User: The target is an acyl carrier protein from Streptomyces: MDNTYERLVDILTDKFEIPAAHIDPQATLGELELDSLSAVELFVTLQDHYDVELDDSYASPDTSLETLASLVGTQLAAVRADRQ

The starting binder is an antibody Fv: VH: QVQLTESGPGLVAPSQSLSITCTVSGFSLTVNEIHWVRQPPGKGLEWLVVIKANNVKDYNSALKSRLSISKDNSKSQVFLKMNSLQTDDTAMYYCARSVSMAYWGQGTTLTVSS VL: DIELTQSPATLSVTPGDSVSLSCRASQSVLLKLHWYQQKSHESPRLLIKYASRLQSGIPSRFSGSGSGTDFTLSINSVETEDFGMYFCQQNQSYPYTFGGGTKLEIK

A model of the two together, with the target as the first chain:
């Protein structure tokens, strides 16, 4: 299983150019200054990477990166089990 | 391969109820959401309702009092019911999978007529 | 409800022309705007998802742009198979809504 948190960090640093020093598991989307549009783009990027649809309705500015990684990972596990 | 197939009664009298079934294959309803959309002849598309994988449901508020939706995950079926039919409910009824509605059935025609 | 206004209502073109179709939302839908093609007696076919992402199997002459309230579908060098109806759809908030459509027809 891919480390979803590491994938998030890669996207945040590469595509959104967020300094690595600002990124840790407890940082929230709001604290990283990701506006609503950027948050949608993050989910679309994850969907492209994993080739799955993800439900982003549970994410908010208060959502920490570790919580986000858990939400995404749970959805990926369910999709992978369904495909097996 | 992903497949959705709608089935329904075709012709129904006014004031009666519609029951239509979306049968799916190639994916599981425990992971995927299903939407219902209708299209009156020669007109645009109207979103009706969604049933999500976790059984959460959201309805078009204009029609909510007349709509209900349910599913049987083990039978791979989603059921739409609409009460108190009127002639302007005549339309093609589609089920579609996913948030972006990338996969659609062929649709089933409902005619509401005396 | 978020109202989607498509323009023009009808666009008459010759194959080989390039065209742009507009969809404007009554309030921001962020990137949650999708484009569909529908030919007579067929189900809608997803072309573009999330404003600009080309759906698998769709020819690259189709492209999309925009965010927020103002979106464009572009077709570079229209082919005869492209004639039909085009709808935008938003899934930012319930109820999900569709635009009234643009008819692309042969001149």
């Amino acid at each position: 299983m891919d480390n979803t948190y590491e994938r998030l960090v890669d996207i945040l640093t590469d595509k959104f150019e967020i300094p690595a020093a600002h990124i840790d598991p407890q940082a929230t989307l709001g604290e990283l200054e990701l506006d609503s549009l950027s948050a949608v783009e993050l989910f679309v990027t994850l969907q492209d990477h994993y080739d799955v649809e993800l439900d982003d309705s549970y994410a908010s500015p208060d959502t920490s990166l570790e919580t986000l990684a858990s939400l995404v990972g749970t959805q990926l596990a369910a999709v992978r089990a369904d495909r097996q | 391969q992903v497949q959705l197939t709608e089935s329904g009664p075709g012709l129904v009298a006014p004031s009666q109820s519609l029951s239509i079934t979306c049968t799916v294959s190639g994916f599981s309803l425990t992971v995927n959401e299903i939407h219902w959309v209708r299209q009156p002849p020669g007109k645009g598309l109207e979103w009706l309702v969604v049933i999500k994988a976790n059984n959460v449901k959201d309805y078009n508020s204009a029609l909510k009092s007349r709509l209900s939706i349910s599913k049987d995950n083990s039978k791979s079926q989603v059921f739409l019911k609409m009460n108190s039919l009127q002639t302007d409910d005549t339309a093609m009824y589609y089920c579609a999978r996913s948030v972006s509605m990338a996969y659609w059935g062929q649709g089933t025609t409902l005619t509401v007529s005396s | 409800d978020i109202e989607l206004t498509q323009s023009p209502a009808t666009l008459s073109v010759t194959p080989g022309d390039s065209v742009s179709l507009s969809c404007r939302a009554s309030q921001s839908v962020l990137l949650k705007l999708h484009w569909y093609q529908q030919k007579s007696h067929e189900s809608p076919r997803l072309l573009i998802k999330y404003a600009s992402r080309l759906q698998s199997g769709i020819p690259s002459r189709f492209s999309g742009s925009g965010s927020g309230t103002d979106f464009t579908l572009s077709i570079n060098s229209v082919e005869t198979e492209d004639f039909g109806m085009y709808f935008c759809q938003q899934n930012q908030s319930y109820p999900y809504t569709f635009g009234g459509g643009t008819k692309l027809e042969i001149k």

Where do they meet?

Expert: The light chain (LC) lies against a helical stretch of the target, where Leu37, Val40 and Val44 offer hydrophobic surface beside Glu41 and Asp48. The heavy chain (HC) meets an acidic loop running from Glu53 to Tyr58, and a helix bearing Ala78, Val79 and Asp82. Binder residues are labelled HC or LC, and all others are the target's. Numbering is sequential along each chain, not by an antibody scheme.

All structures and binding effects here are computed, not measured. Each variant is built on and compared with the template, the best design so far.

User: What does LC Leu31Ile do?

Expert: It scores level with the template and is not kept. This CDR-L1 position packs against Leu37, Val40 and Glu41 with either side chain, so the patch seems to accept both hydrophobic shapes. Elsewhere, LC Leu30 loses contact with Val40, and HC Val99 loses its backbone hydrogen bond to Glu53.

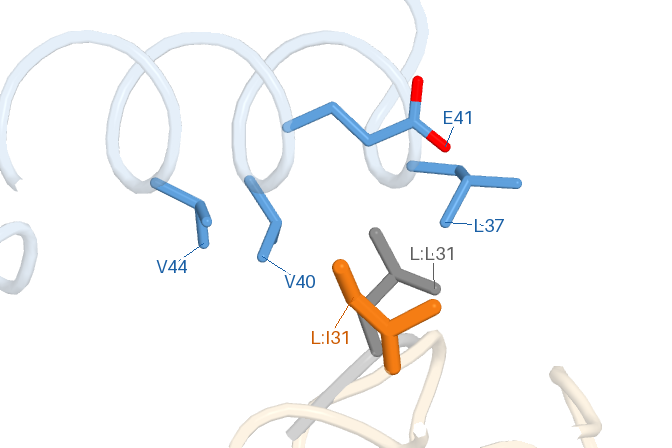
LC Leu31Ile beside Leu37, Val40, Glu41 and Val44, with the old side chain gray, the new one orange and target residues blue. Here and below, any dashes link polar atoms that lie close in one sampled model; the text goes by what most predictions agree on, which may be fewer bonds.

User: And LC Gln55Val + Gln92Arg?

Expert: There is no predicted change, so the template stays. Neither position, in CDR-L2 and CDR-L3 respectively, touches the target consistently before or after. A positive charge might suit an acidic target, but this arginine finds no partner.

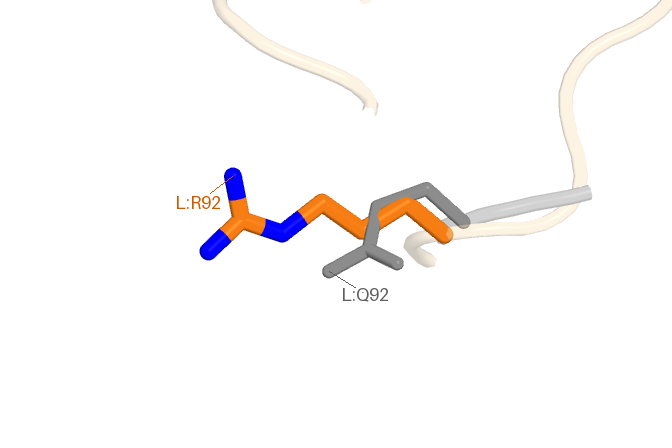
LC Gln92Arg, with no target residue near enough to draw.

User: How about HC Ser28Tyr + LC Tyr50Lys?

Expert: That is a large predicted loss. In the template, the backbone of HC Ser28 in CDR-H1 hydrogen-bonds to Asp82, and LC Tyr50 in CDR-L2 rests on Val44. The variant cannot be placed reliably on the target. Added bulk at the first site or a charge against valine at the second could be responsible.

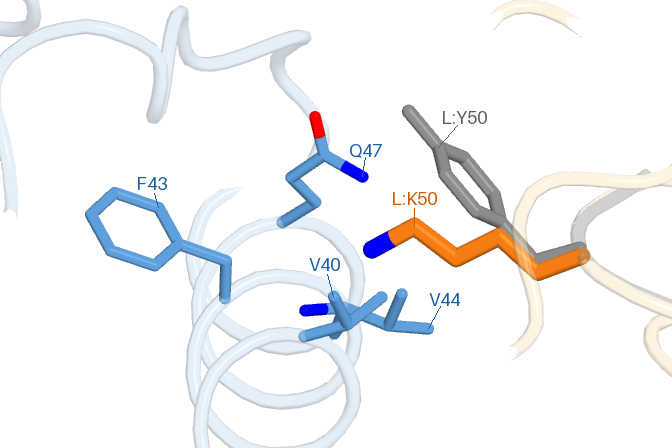
LC Tyr50Lys, laid onto the template's pose, with Val40, Phe43, Val44 and Gln47.

User: What happens with HC Phe27Leu?

Expert: It scores about the same and is set aside. Both side chains only graze Asp82 from CDR-H1, so the ring appears to offer the target little. In CDR-H2, the salt bridge from HC Lys52 to Asp55 and the hydrogen bond from HC Asn54 to Tyr58 disappear, at no evident cost.

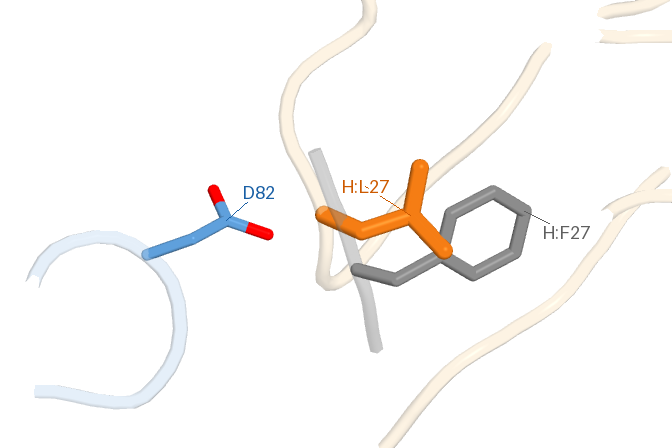
HC Phe27Leu near Asp82.

User: What about LC Lys32Thr + Tyr50Asn?

Expert: The pair scores far below the template, with no dependable binding pose. LC Lys32 in CDR-L1 ordinarily lays its hydrocarbon stem on Val40 and forms a salt bridge with Asp56. Threonine has neither that reach nor the charge, and asparagine offers Val44 less surface than tyrosine does. Their separate effects are unknown.

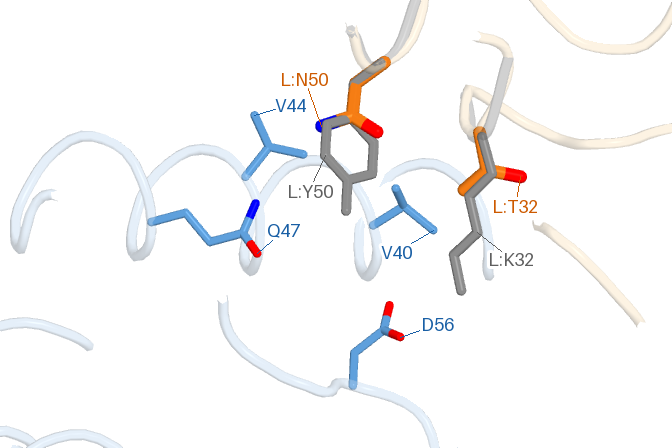
LC Lys32Thr + Tyr50Asn, laid onto the template's pose, with Val40, Val44, Gln47 and Asp56.

User: And LC Leu30Phe?

Expert: The predicted loss is large. This CDR-L1 leucine fits against Ser36, Leu37 and Val40, whereas with phenylalanine the placement of the binder becomes uncertain. Both are hydrophobic, so the likely difficulty is the bigger, rigid ring.

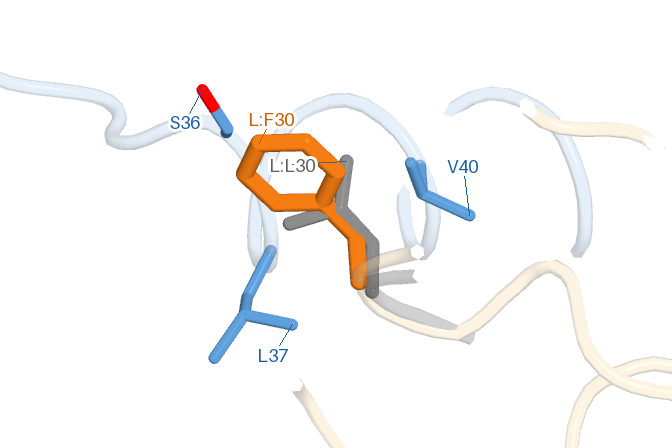
LC Leu30Phe beside Ser36, Leu37 and Val40.

User: How does HC Val31Thr fare?

Expert: It comes out even, leaving the template in place. The CDR-H1 valine packs against Ala78, Val79 and Asp82. Threonine, similar in shape but carrying a hydroxyl, keeps the Ala78 contact and hydrogen-bonds to Asp82. The new bond may offset the lost packing.

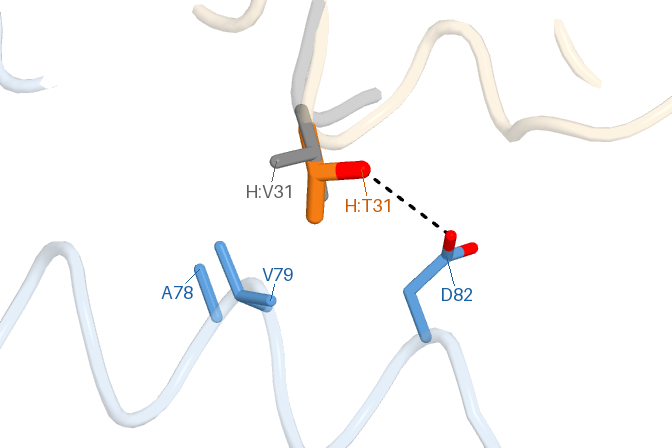
HC Val31Thr with Ala78, Val79 and Asp82.

User: What does HC Ser28Gly do?

Expert: It brings a predicted gain and becomes the template. The hydrogen bond to Asp82 survives, since it comes from the backbone, while the salt bridge from HC Lys52 to Asp55 drops out. These contacts don't explain the gain. Glycine may let the loop adopt a more comfortable backbone shape.

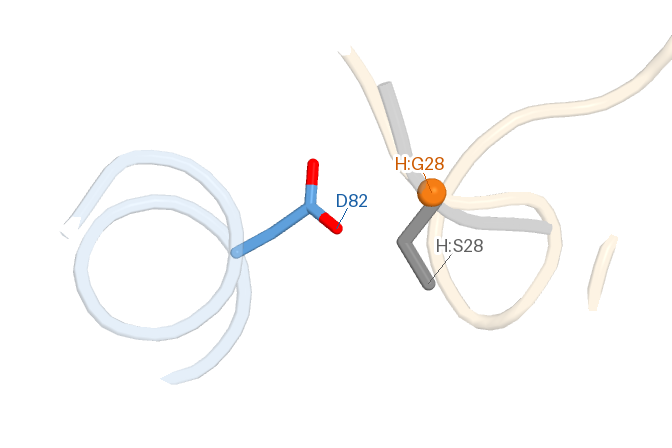
HC Ser28Gly near Asp82.

User: What about LC Arg53Tyr?

Expert: The prediction is essentially unchanged, and arginine stays. From CDR-L2, it packs against Val44 and Asp48 and forms a salt bridge with Asp48, but also lies near the positive Lys15. Tyrosine keeps the packing, gives up the salt bridge and hydrogen-bonds to Lys15. HC Asn32 also gains a hydrogen bond to Asp82. Losing an attraction and relieving a repulsion may roughly cancel.

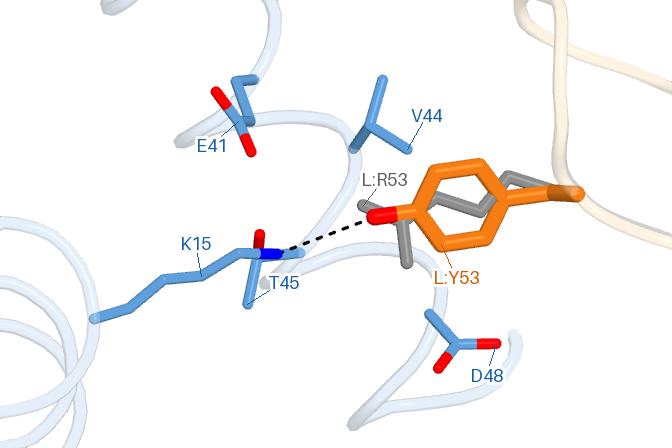
LC Arg53Tyr among Lys15, Glu41, Val44, Thr45 and Asp48.

User: And LC Tyr50Arg + Arg53His?

Expert: This variant scores far below the template and has no reliable pose. Both residues that cover Val44 change at once: a charged chain replaces the tyrosine ring, and a shorter, mostly neutral histidine replaces the partner of Asp48. Since LC Arg53Tyr does without that salt bridge, suspicion leans toward LC position 50, though histidine is untested alone.

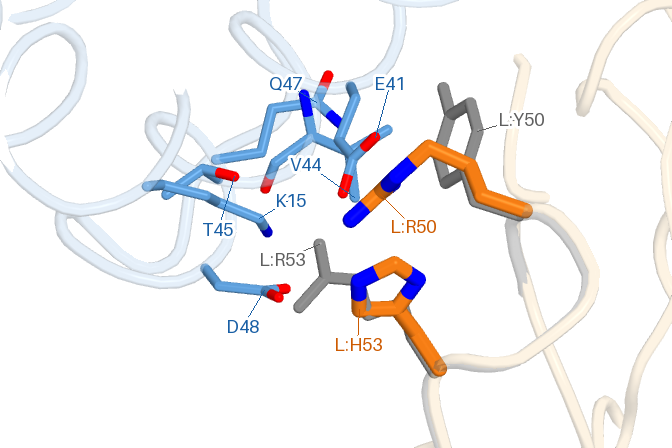
LC Tyr50Arg + Arg53His, laid onto the template's pose, with Lys15, Glu41, Val44, Thr45, Gln47 and Asp48.

User: How about LC Leu30Val?

Expert: It gives a predicted loss. Valine still touches Ser36, Leu37 and Val40, and LC Arg53 even gains a salt bridge to Glu41, so the contacts alone don't account for it. The shorter side chain may fill the space less well. Together with the phenylalanine result, this suggests a spot sized for leucine.

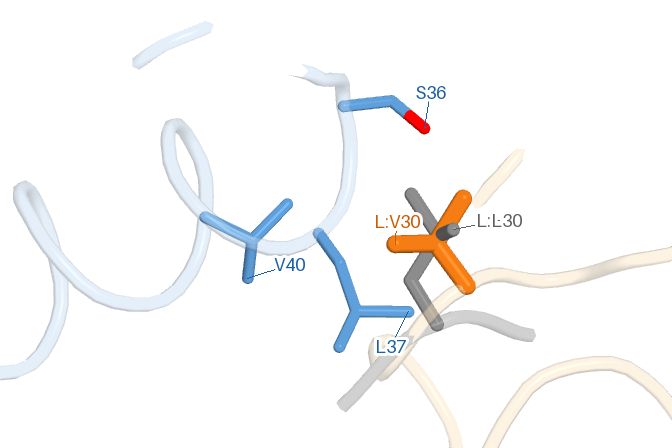
LC Leu30Val beside Ser36, Leu37 and Val40.

User: What happens with LC Lys32Met?

Expert: A large predicted loss follows, and the pose becomes uncertain. Methionine resembles lysine's flexible stem and could in principle cover Val40, but it cannot form the salt bridge with Asp56. That points to the charge as important.

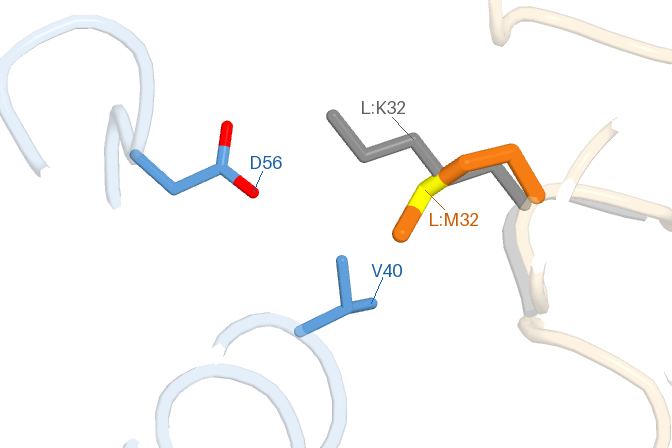
LC Lys32Met, laid onto the template's pose, with Val40 and Asp56.

User: And LC Lys32Ile?

Expert: It scores far below the template. Isoleucine does pack against Val40, but the salt bridge to Asp56 is gone and the binder shifts on the target. Hydrophobic contact alone seems insufficient to hold this region in place.

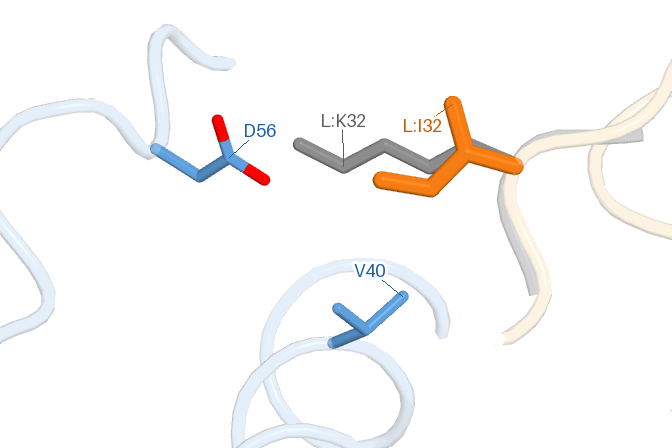
LC Lys32Ile with Val40 and Asp56.

User: What does HC Ser98Gly + Val99Ile do?

Expert: The pair scores above the template and takes its place. In CDR-H3, HC Ser98 hydrogen-bonds to Glu53, which glycine only brushes. HC Val99 has no consistent contact in the outgoing template, whereas isoleucine packs against Glu53 and Asp55 and makes a backbone hydrogen bond to Glu53. Glycine may let the loop settle while the larger neighbor covers more surface, but neither substitution can be credited alone.

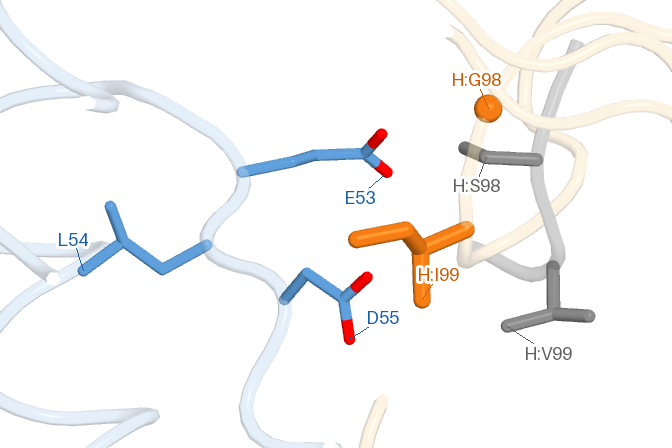
HC Ser98Gly + Val99Ile with Glu53, Leu54 and Asp55, the old binder laid onto the new pose.

User: What about HC Lys52Asn + Asn54Tyr?

Expert: The result is a predicted loss. In the current template, HC Lys52 again forms its salt bridge with Asp55, and HC Asn54 hydrogen-bonds to Tyr58. Neither replacement keeps a steady hold on the target. Those polar contacts may help, but both vanish harmlessly with HC Phe27Leu, so the new side chains may also simply fit poorly.

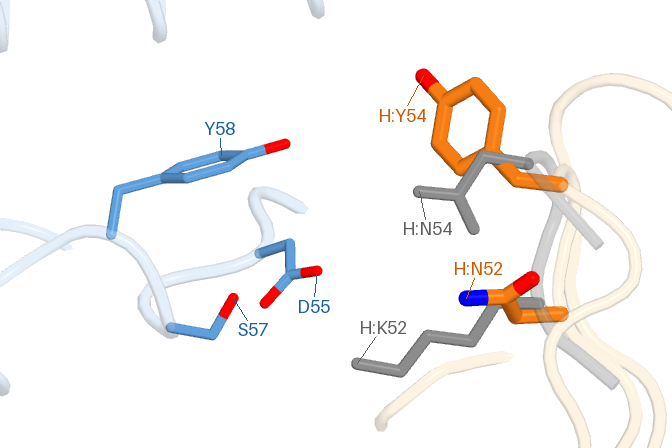
HC Lys52Asn + Asn54Tyr near Asp55, Ser57 and Tyr58.

User: How does LC Lys32Arg + Tyr50Leu fare?

Expert: It falls far below the template, and no trustworthy pose emerges. Arginine preserves the charge that pairs with Asp56, and leucine remains hydrophobic for Val44, yet that is not enough. Shape probably matters too, though the fault could lie with either substitution or both.

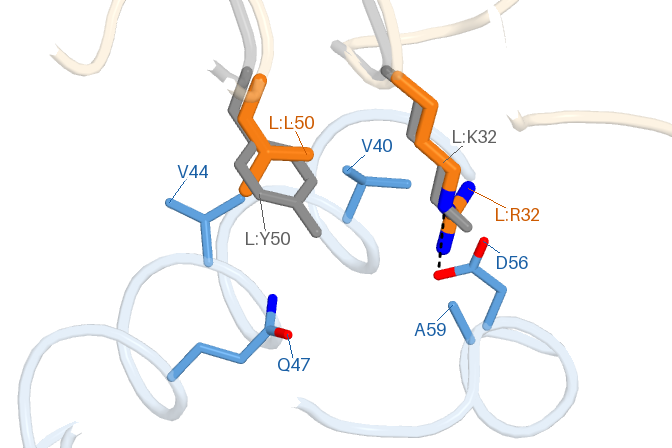
LC Lys32Arg + Tyr50Leu with Val40, Val44, Gln47, Asp56 and Ala59.

User: And HC Gly98Asn?

Expert: It shows a predicted loss, so glycine stays. Asparagine only skims Glu53, as glycine does, and does not recover the hydrogen bond that serine makes. The contacts give no clear cause, but a side chain larger than either may crowd or strain the loop.

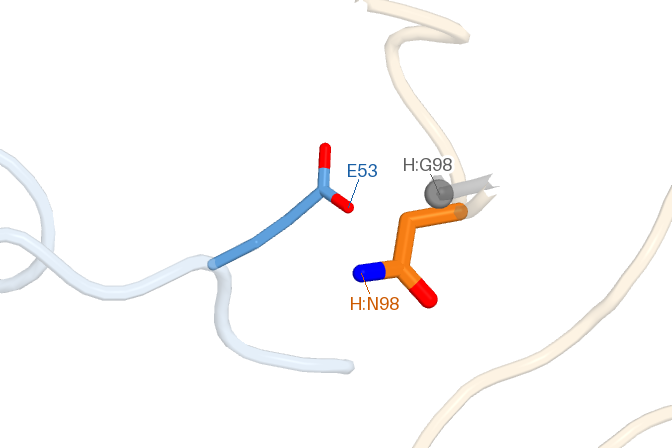
HC Gly98Asn near Glu53.

User: Which design is best overall?

Expert: The one carrying HC Ser28Gly + Ser98Gly + Val99Ile, with the light chain unchanged. It shows a large predicted gain over the start and has a confidently modelled interface.

Its sequence is: VH: QVQLTESGPGLVAPSQSLSITCTVSGFGLTVNEIHWVRQPPGKGLEWLVVIKANNVKDYNSALKSRLSISKDNSKSQVFLKMNSLQTDDTAMYYCARGISMAYWGQGTTLTVSS VL: DIELTQSPATLSVTPGDSVSLSCRASQSVLLKLHWYQQKSHESPRLLIKYASRLQSGIPSRFSGSGSGTDFTLSINSVETEDFGMYFCQQNQSYPYTFGGGTKLEIK

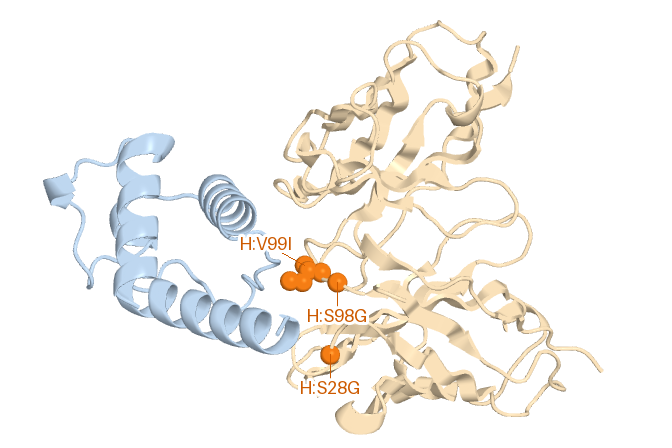
The whole final complex, with the target pale blue, the binder pale orange and side chains that differ from the start as orange spheres.

User: What does this target want from a binder?

Expert: The predictions favor closely fitted hydrophobic side chains on the helix bearing Leu37, Val40 and Val44. That means leucine at LC 30, leucine or isoleucine at LC 31, and lysine at LC 32 to cover Val40 while reaching Asp56. Tyrosine is the safest choice at LC 50, although it is never replaced alone. LC 53 accepts arginine or tyrosine.

On the acidic loop, they favor HC Gly98 together with HC Ile99, whose backbone joins HC Ser100 in hydrogen-bonding to Glu53, and keeping HC Lys52 and HC Asn54 opposite Asp55 and Tyr58. Near Asp82, they favor glycine at HC 28 and either valine or threonine at HC 31.

They disfavor removing the charge at LC 32, putting phenylalanine or valine at LC 30, and placing asparagine at HC 98.